Target, a DUF3253 domain-containing protein from Alphaproteobacteria: MNDDTVDNTILSLVEASGAGKSISPAEAAQALDAENWRSRLSAVKQGAVRLAQAGRVEILRKGKPVGPADFKGVYRITLKT

Starting binder, a 66-residue minibinder: SEKEYEKRYKYLESRIKEYDDLVRNGGGEENKKLIKKFEKDYDKWDKEIEKLIKILAKLEKKKKSQ

The binder laid two helices across a largely basic site. At one end, its E2 and E6 formed salt bridges with target R38, while Y9 and I53 rested against target W37 and L41. Further along, binder I16 covered target V74, and E13, D43 and D46 paired with target R76, K62 and R61, respectively. All structures and outcomes here were computational predictions, not measurements. Each step mutated the reference, meaning the best design up to that point.

## Step 1: K17R+E60K

Basically, K17R+E60K pushed predicted binding downward. R17 put positive charge close to target R76, and K60 gave up the glutamate's packing against target N36 and R38. Binder E2 also lost its salt bridge. Both mutations plausibly suited this basic surface poorly, though their effects were not separated.

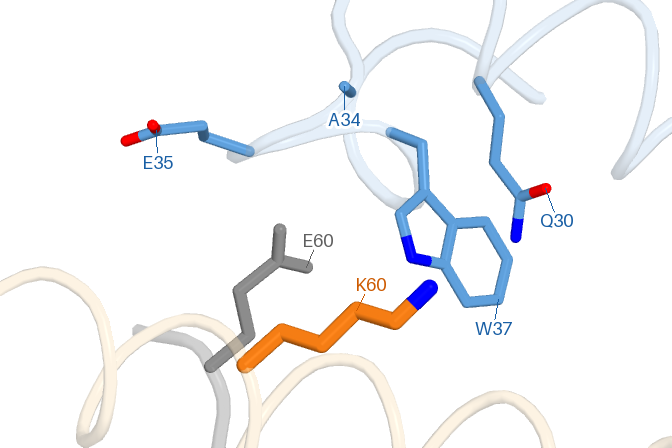
E60K near target Q30, A34, E35 and W37, with the old binder laid onto the new pose (old side chain gray, new orange, target residues blue). In every panel, a dashed line is a polar contact in that particular model; only those that persist from model to model count as bonds in the text.

## Step 2: I53Y+A57Q

Binding was modelled for I53Y+A57Q, and the pair hurt it. Y53 still touched target L41, but Q57 found no lasting partner. Binder E13 traded its salt bridge with target R76 for a hydrogen bond to S24, and binder Y9 left target A26. The bulkier side chains may have shifted how the helices sat.

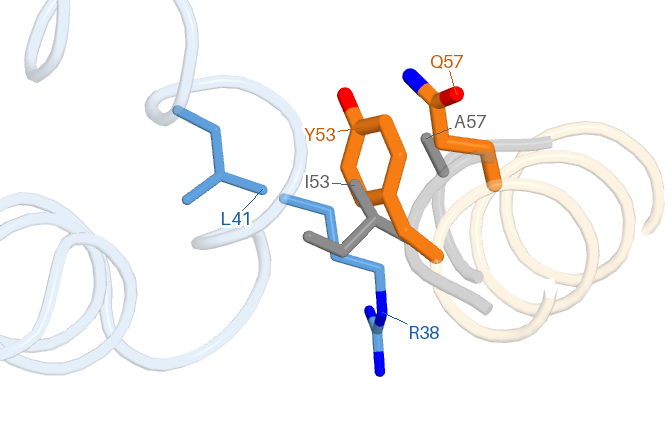
I53Y+A57Q with target R38 and L41.

## Step 3: K17V

What K17V did, basically, was reduce predicted binding. Valine lay against target R76, as lysine had, while binder Y42 lost contact with target V74. Removing the positive charge was therefore not enough, perhaps because valine is short, beta-branched and a poor helix former.

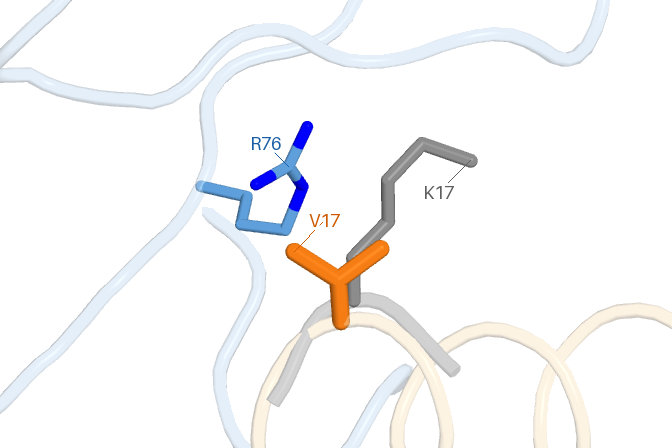
K17V beside target R76.

## Step 4: K17R+D46N

K17R+D46N pushed computed binding sharply downward. The binder could not be placed reliably, so there were no new contacts to read. D46 had held a salt bridge to target R61 and a hydrogen bond to the V74 backbone. Neutral asparagine cannot form that bridge, a plausible cost, but K17R may have contributed.

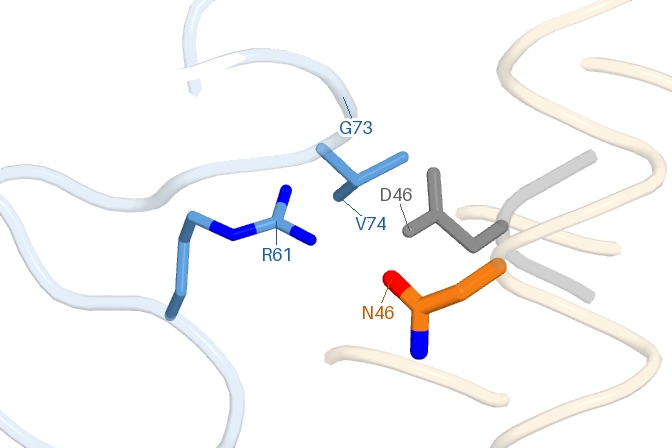
D46N with target R61, G73 and V74.

## Step 5: Y9H+A57I

When modelled, Y9H+A57I neither helped nor hurt binding. H9 kept target W37, lost A26 and hydrogen-bonded to R38, against which binder I57 also packed. Binder E2 and E13 lost their salt bridges, so gains and losses may have cancelled.

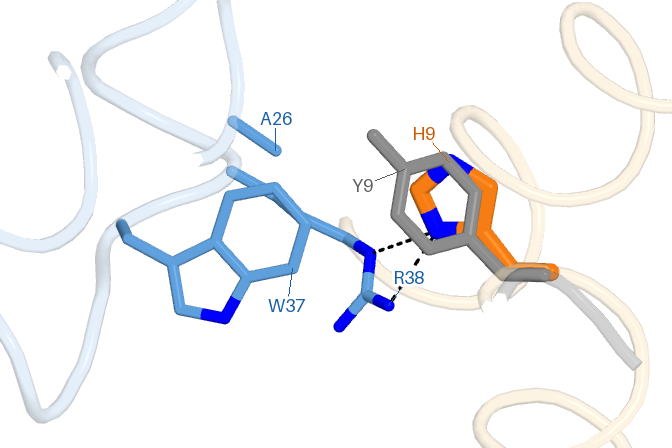
Y9H with target A26, W37 and R38.

## Step 6: E2K+A57Y

What E2K+A57Y did was leave predicted binding about where it was. K2 replaced a salt bridge to target R38 with a like-charge approach. Y57 covered target R38 and S39, where alanine had only grazed R38. The added packing possibly offset the repulsion, and the starting design remained the reference.

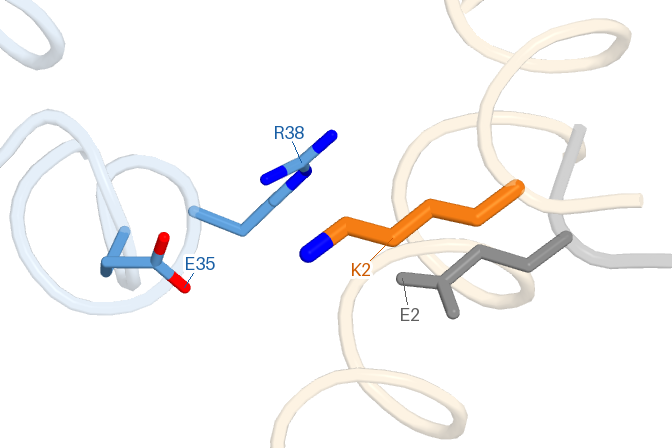
E2K near target E35 and R38.

## Step 7: D20T+A57Y

Basically, D20T+A57Y pushed predicted binding upward, and both mutations entered the reference. Y57 again lay against target R38 and S39. T20 stayed on target G63 and R76 but lost the aspartate's K62 contact and its hydrogen bond to the G63 backbone. Binder I16 reached target R76, and Y42 gained a hydrogen bond to the target's V74 backbone. Better packing was a reasonable explanation, although neither mutation was tested alone.

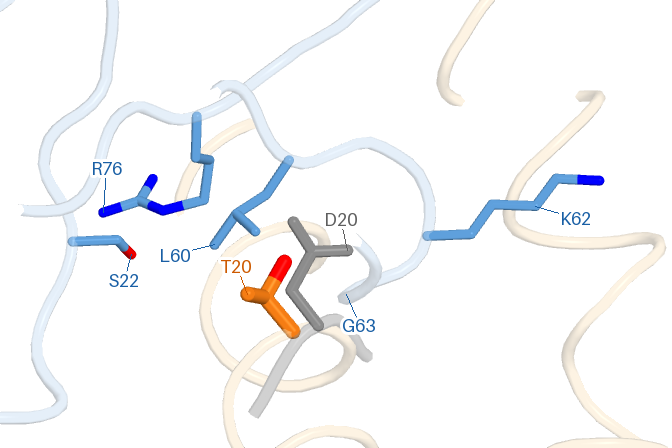
D20T among target S22, L60, K62, G63 and R76.

## Step 8: E13D+D46Y

Binding was computed for E13D+D46Y, which hurt it badly. D13 kept the salt bridge to target R76 but sat near the target's acidic E27. Y46 made a hydrogen bond to target R61 in place of a salt bridge. Binder Y9 and I16 lost packing too, suggesting that the interface had been disturbed well beyond the mutated sites.

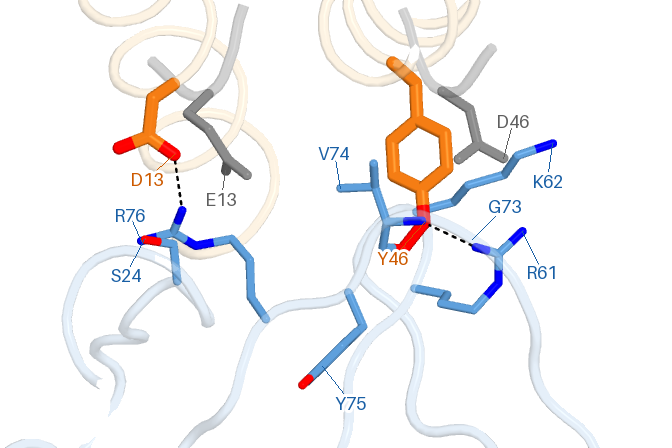
E13D+D46Y with target S24, R61, K62, V74 and R76.

## Step 9: E13Y

What E13Y did, basically, was reduce modelled binding. The ring settled against target S24, P25 and V74, but the salt bridge to R76 disappeared, and binder T20 came off target G63. The new packing apparently could not repay those losses.

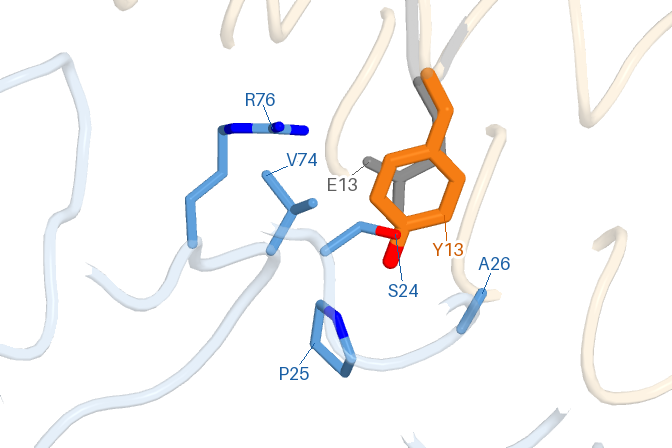
E13Y with target S24, P25, A26, V74 and R76.

## Step 10: K17L+L56R

K17L+L56R drove predicted binding far downward, leaving no trustworthy model of the complex. Binder K17 had touched target R76, and L56 had rested on target W37 and R38. An arginine at 56 could repel R38, but this pair alone could not establish the cause.

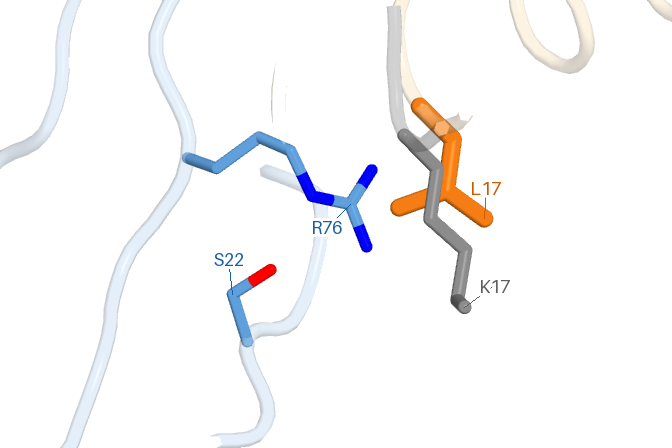
K17L near target S22 and R76, with the variant laid onto the earlier design's pose.

## Step 11: Y19N+L56F

Binding was modelled for Y19N+L56F, which made little difference. N19 lost the tyrosine's contact with target K62, while binder F38 and E39 picked that residue up, possibly compensating. F56 covered target W37 and R38 as leucine had. Neither mutation was kept.

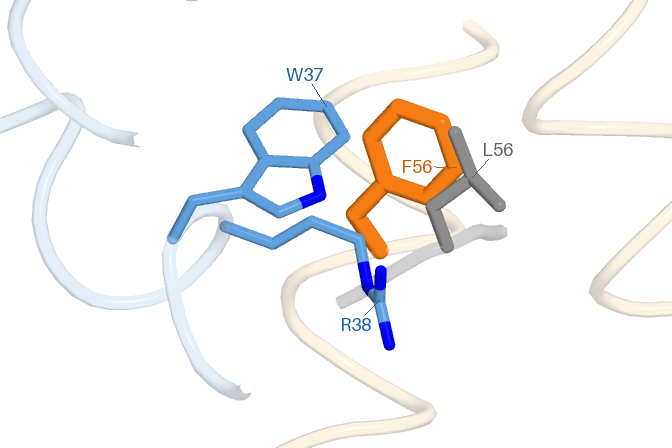
L56F beside target W37 and R38.

## Step 12: E6N+D46M

What E6N+D46M did was weaken predicted binding. N6 reduced a salt bridge with target R38 to a hydrogen bond. M46 still touched target V74 but lost both the backbone hydrogen bond and the R61 salt bridge. Removing two acids that faced arginines was the likely cost.

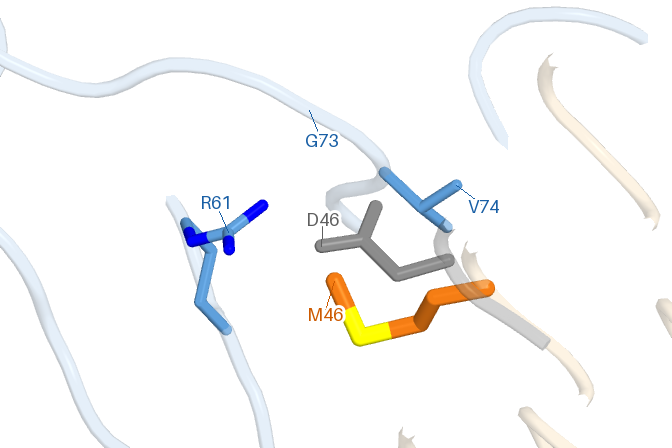
D46M with target R61, G73 and V74.

## Step 13: I16Y+K64R

Basically, I16Y+K64R pushed computed binding steeply downward. Y16 kept contact with target V74 and R76 and hydrogen-bonded to the V74 backbone, while binder Y42 lost its hold on that valine. Binder residue 64 only brushed target N36 before and after. Crowding by the larger ring at 16 seemed the likelier cause, though it was not isolated.

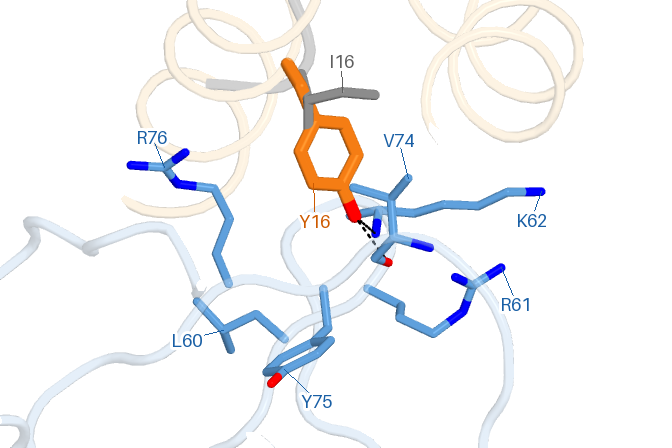
I16Y among target L60, R61, K62, V74, Y75 and R76.

## Step 14: Y57F+K64G

In the predictions, Y57F+K64G neither helped nor hurt binding, and the reference stood. F57 retained target S39 but not R38, and G64 dropped the lysine's faint contact with target N36. These losses appeared to be tolerated.

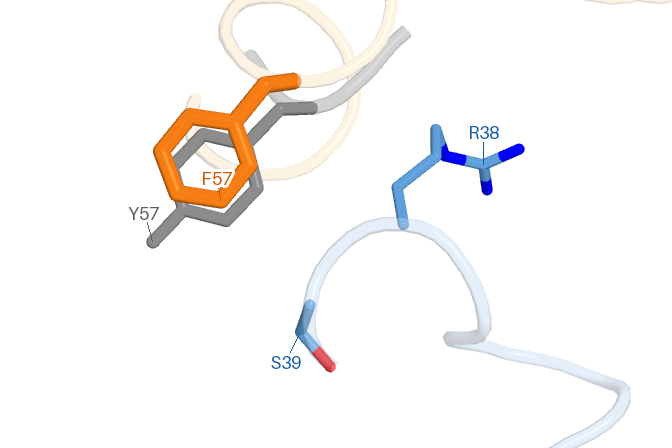
Y57F beside target R38 and S39.

## Step 15: V23N+Y57D

What V23N+Y57D did was greatly reduce predicted binding. N23 exchanged valine's contact with target G63 for packing and a backbone hydrogen bond at K62. D57 hardly reached target R38, despite its complementary charge. Losing the ring's coverage of R38 and S39 plausibly mattered, but V23N could have shared the blame.

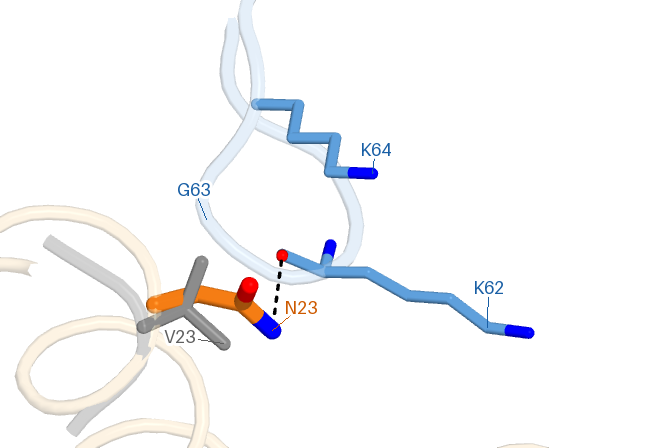
V23N with target K62, G63 and K64.

## Step 16: K17L

Basically, K17L pushed predicted binding upward and joined the reference. Leucine packed against target R76 as lysine had, and binder Y42 lost its hydrogen bond to target V74, so the contacts alone did not explain the gain. Leucine probably removed an unfavorable charge while offering more reach and helix propensity than valine. The result also pointed to L56R as the problem in step 10.

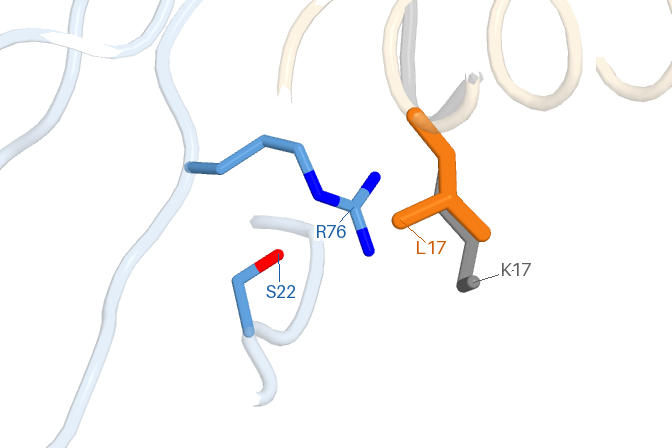
K17L with target S22 and R76.

## Step 17: Y57F

Binding was computed for Y57F alone, which neither helped nor hurt it. Phenylalanine covered target R38 and S39 just as tyrosine did, suggesting that the hydroxyl was dispensable. The reference kept Y57.

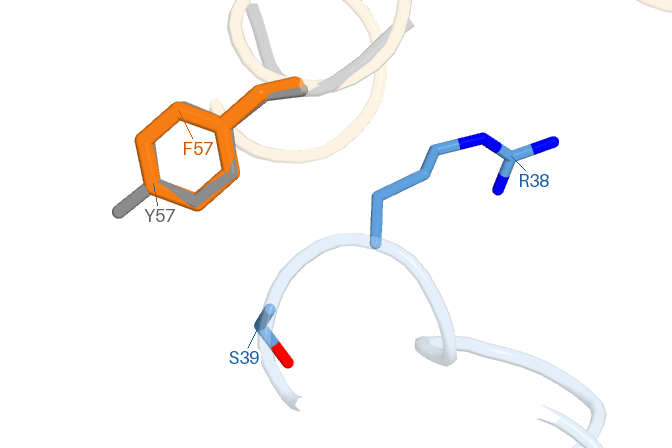
Y57F with target R38 and S39.

## Step 18: K63R+K64N

What K63R+K64N did, basically, was boost predicted binding, and both were carried forward. The two lysines near the binder's C-terminus had made almost no target contact. R63 now hydrogen-bonded to the target's E35 backbone and to N36, and binder N64 also bonded to N36. Together these bonds apparently outweighed placing R63 near the positive target R38.

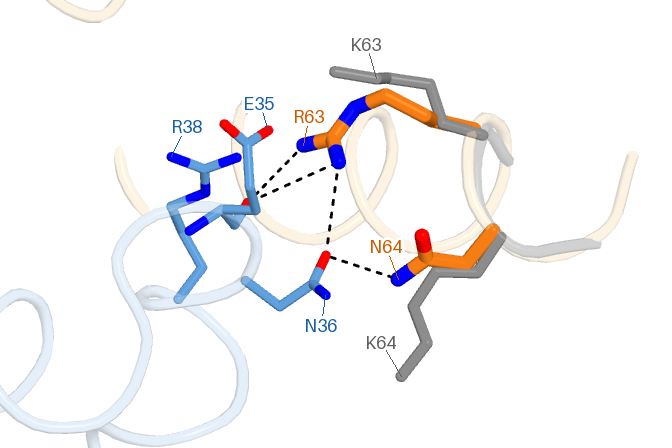
K63R+K64N with target E35, N36 and R38.

## Step 19: E50F

E50F moved predicted binding essentially nowhere and was not kept. Neither side chain held a lasting target contact in this background. Binder R24 gained contacts with target G20 and T78, with no evident benefit.

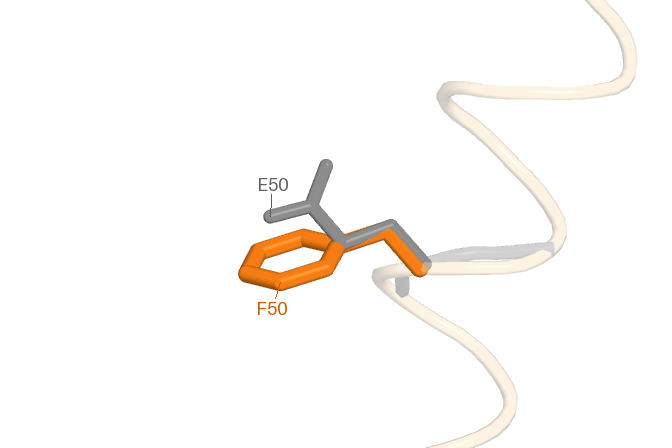
E50F, with no target residue close enough to draw.

## The resulting design

The best design carried K17L+D20T+A57Y+K63R+K64N. Its predicted binding was far better than that of the starting design, and its interface was modelled with confidence.

Final binder: SEKEYEKRYKYLESRILEYTDLVRNGGGEENKKLIKKFEKDYDKWDKEIEKLIKILYKLEKKRNSQ

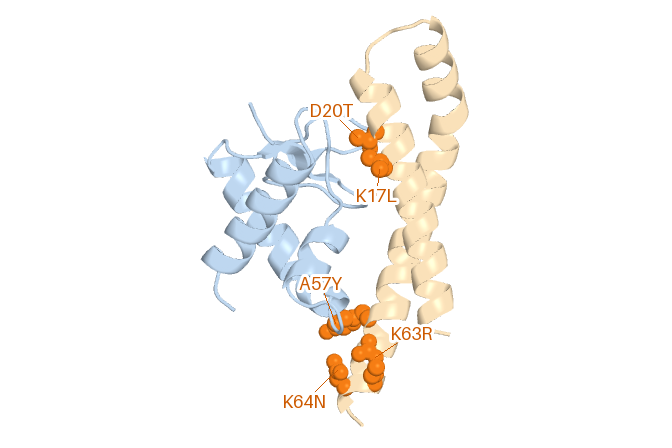
The whole final complex, with the target pale blue, the binder pale orange and the side chains that differ from the start as orange spheres.

The predictions favored a binder whose acids met the target's basic residues: E2, E6 and E60 at target R38, E13 at R76, D43 at K62 and D46 at R61. Every variant that replaced E13 or D46 fared worse, although D46 was never changed alone.

Around those charges, they favored aliphatic I16 and L17 against the target's V74 and R76 patch, binder T20 and V23 over target G63, and binder Y42 on target K62 and V74. The target's W37 to L41 stretch was covered by binder Y9, I53, L56 and an aromatic ring at 57, either tyrosine or phenylalanine. Hydrogen-bonding side chains at binder 63 and 64 extended the interface to target E35 and N36.

The predictions argued directly against valine at binder position 17 and tyrosine at 13. From paired mutations, they also cautioned against positive charge at 17, 56 or 60, tyrosine at 16, 46 or 53, and a short acid in place of the ring at 57.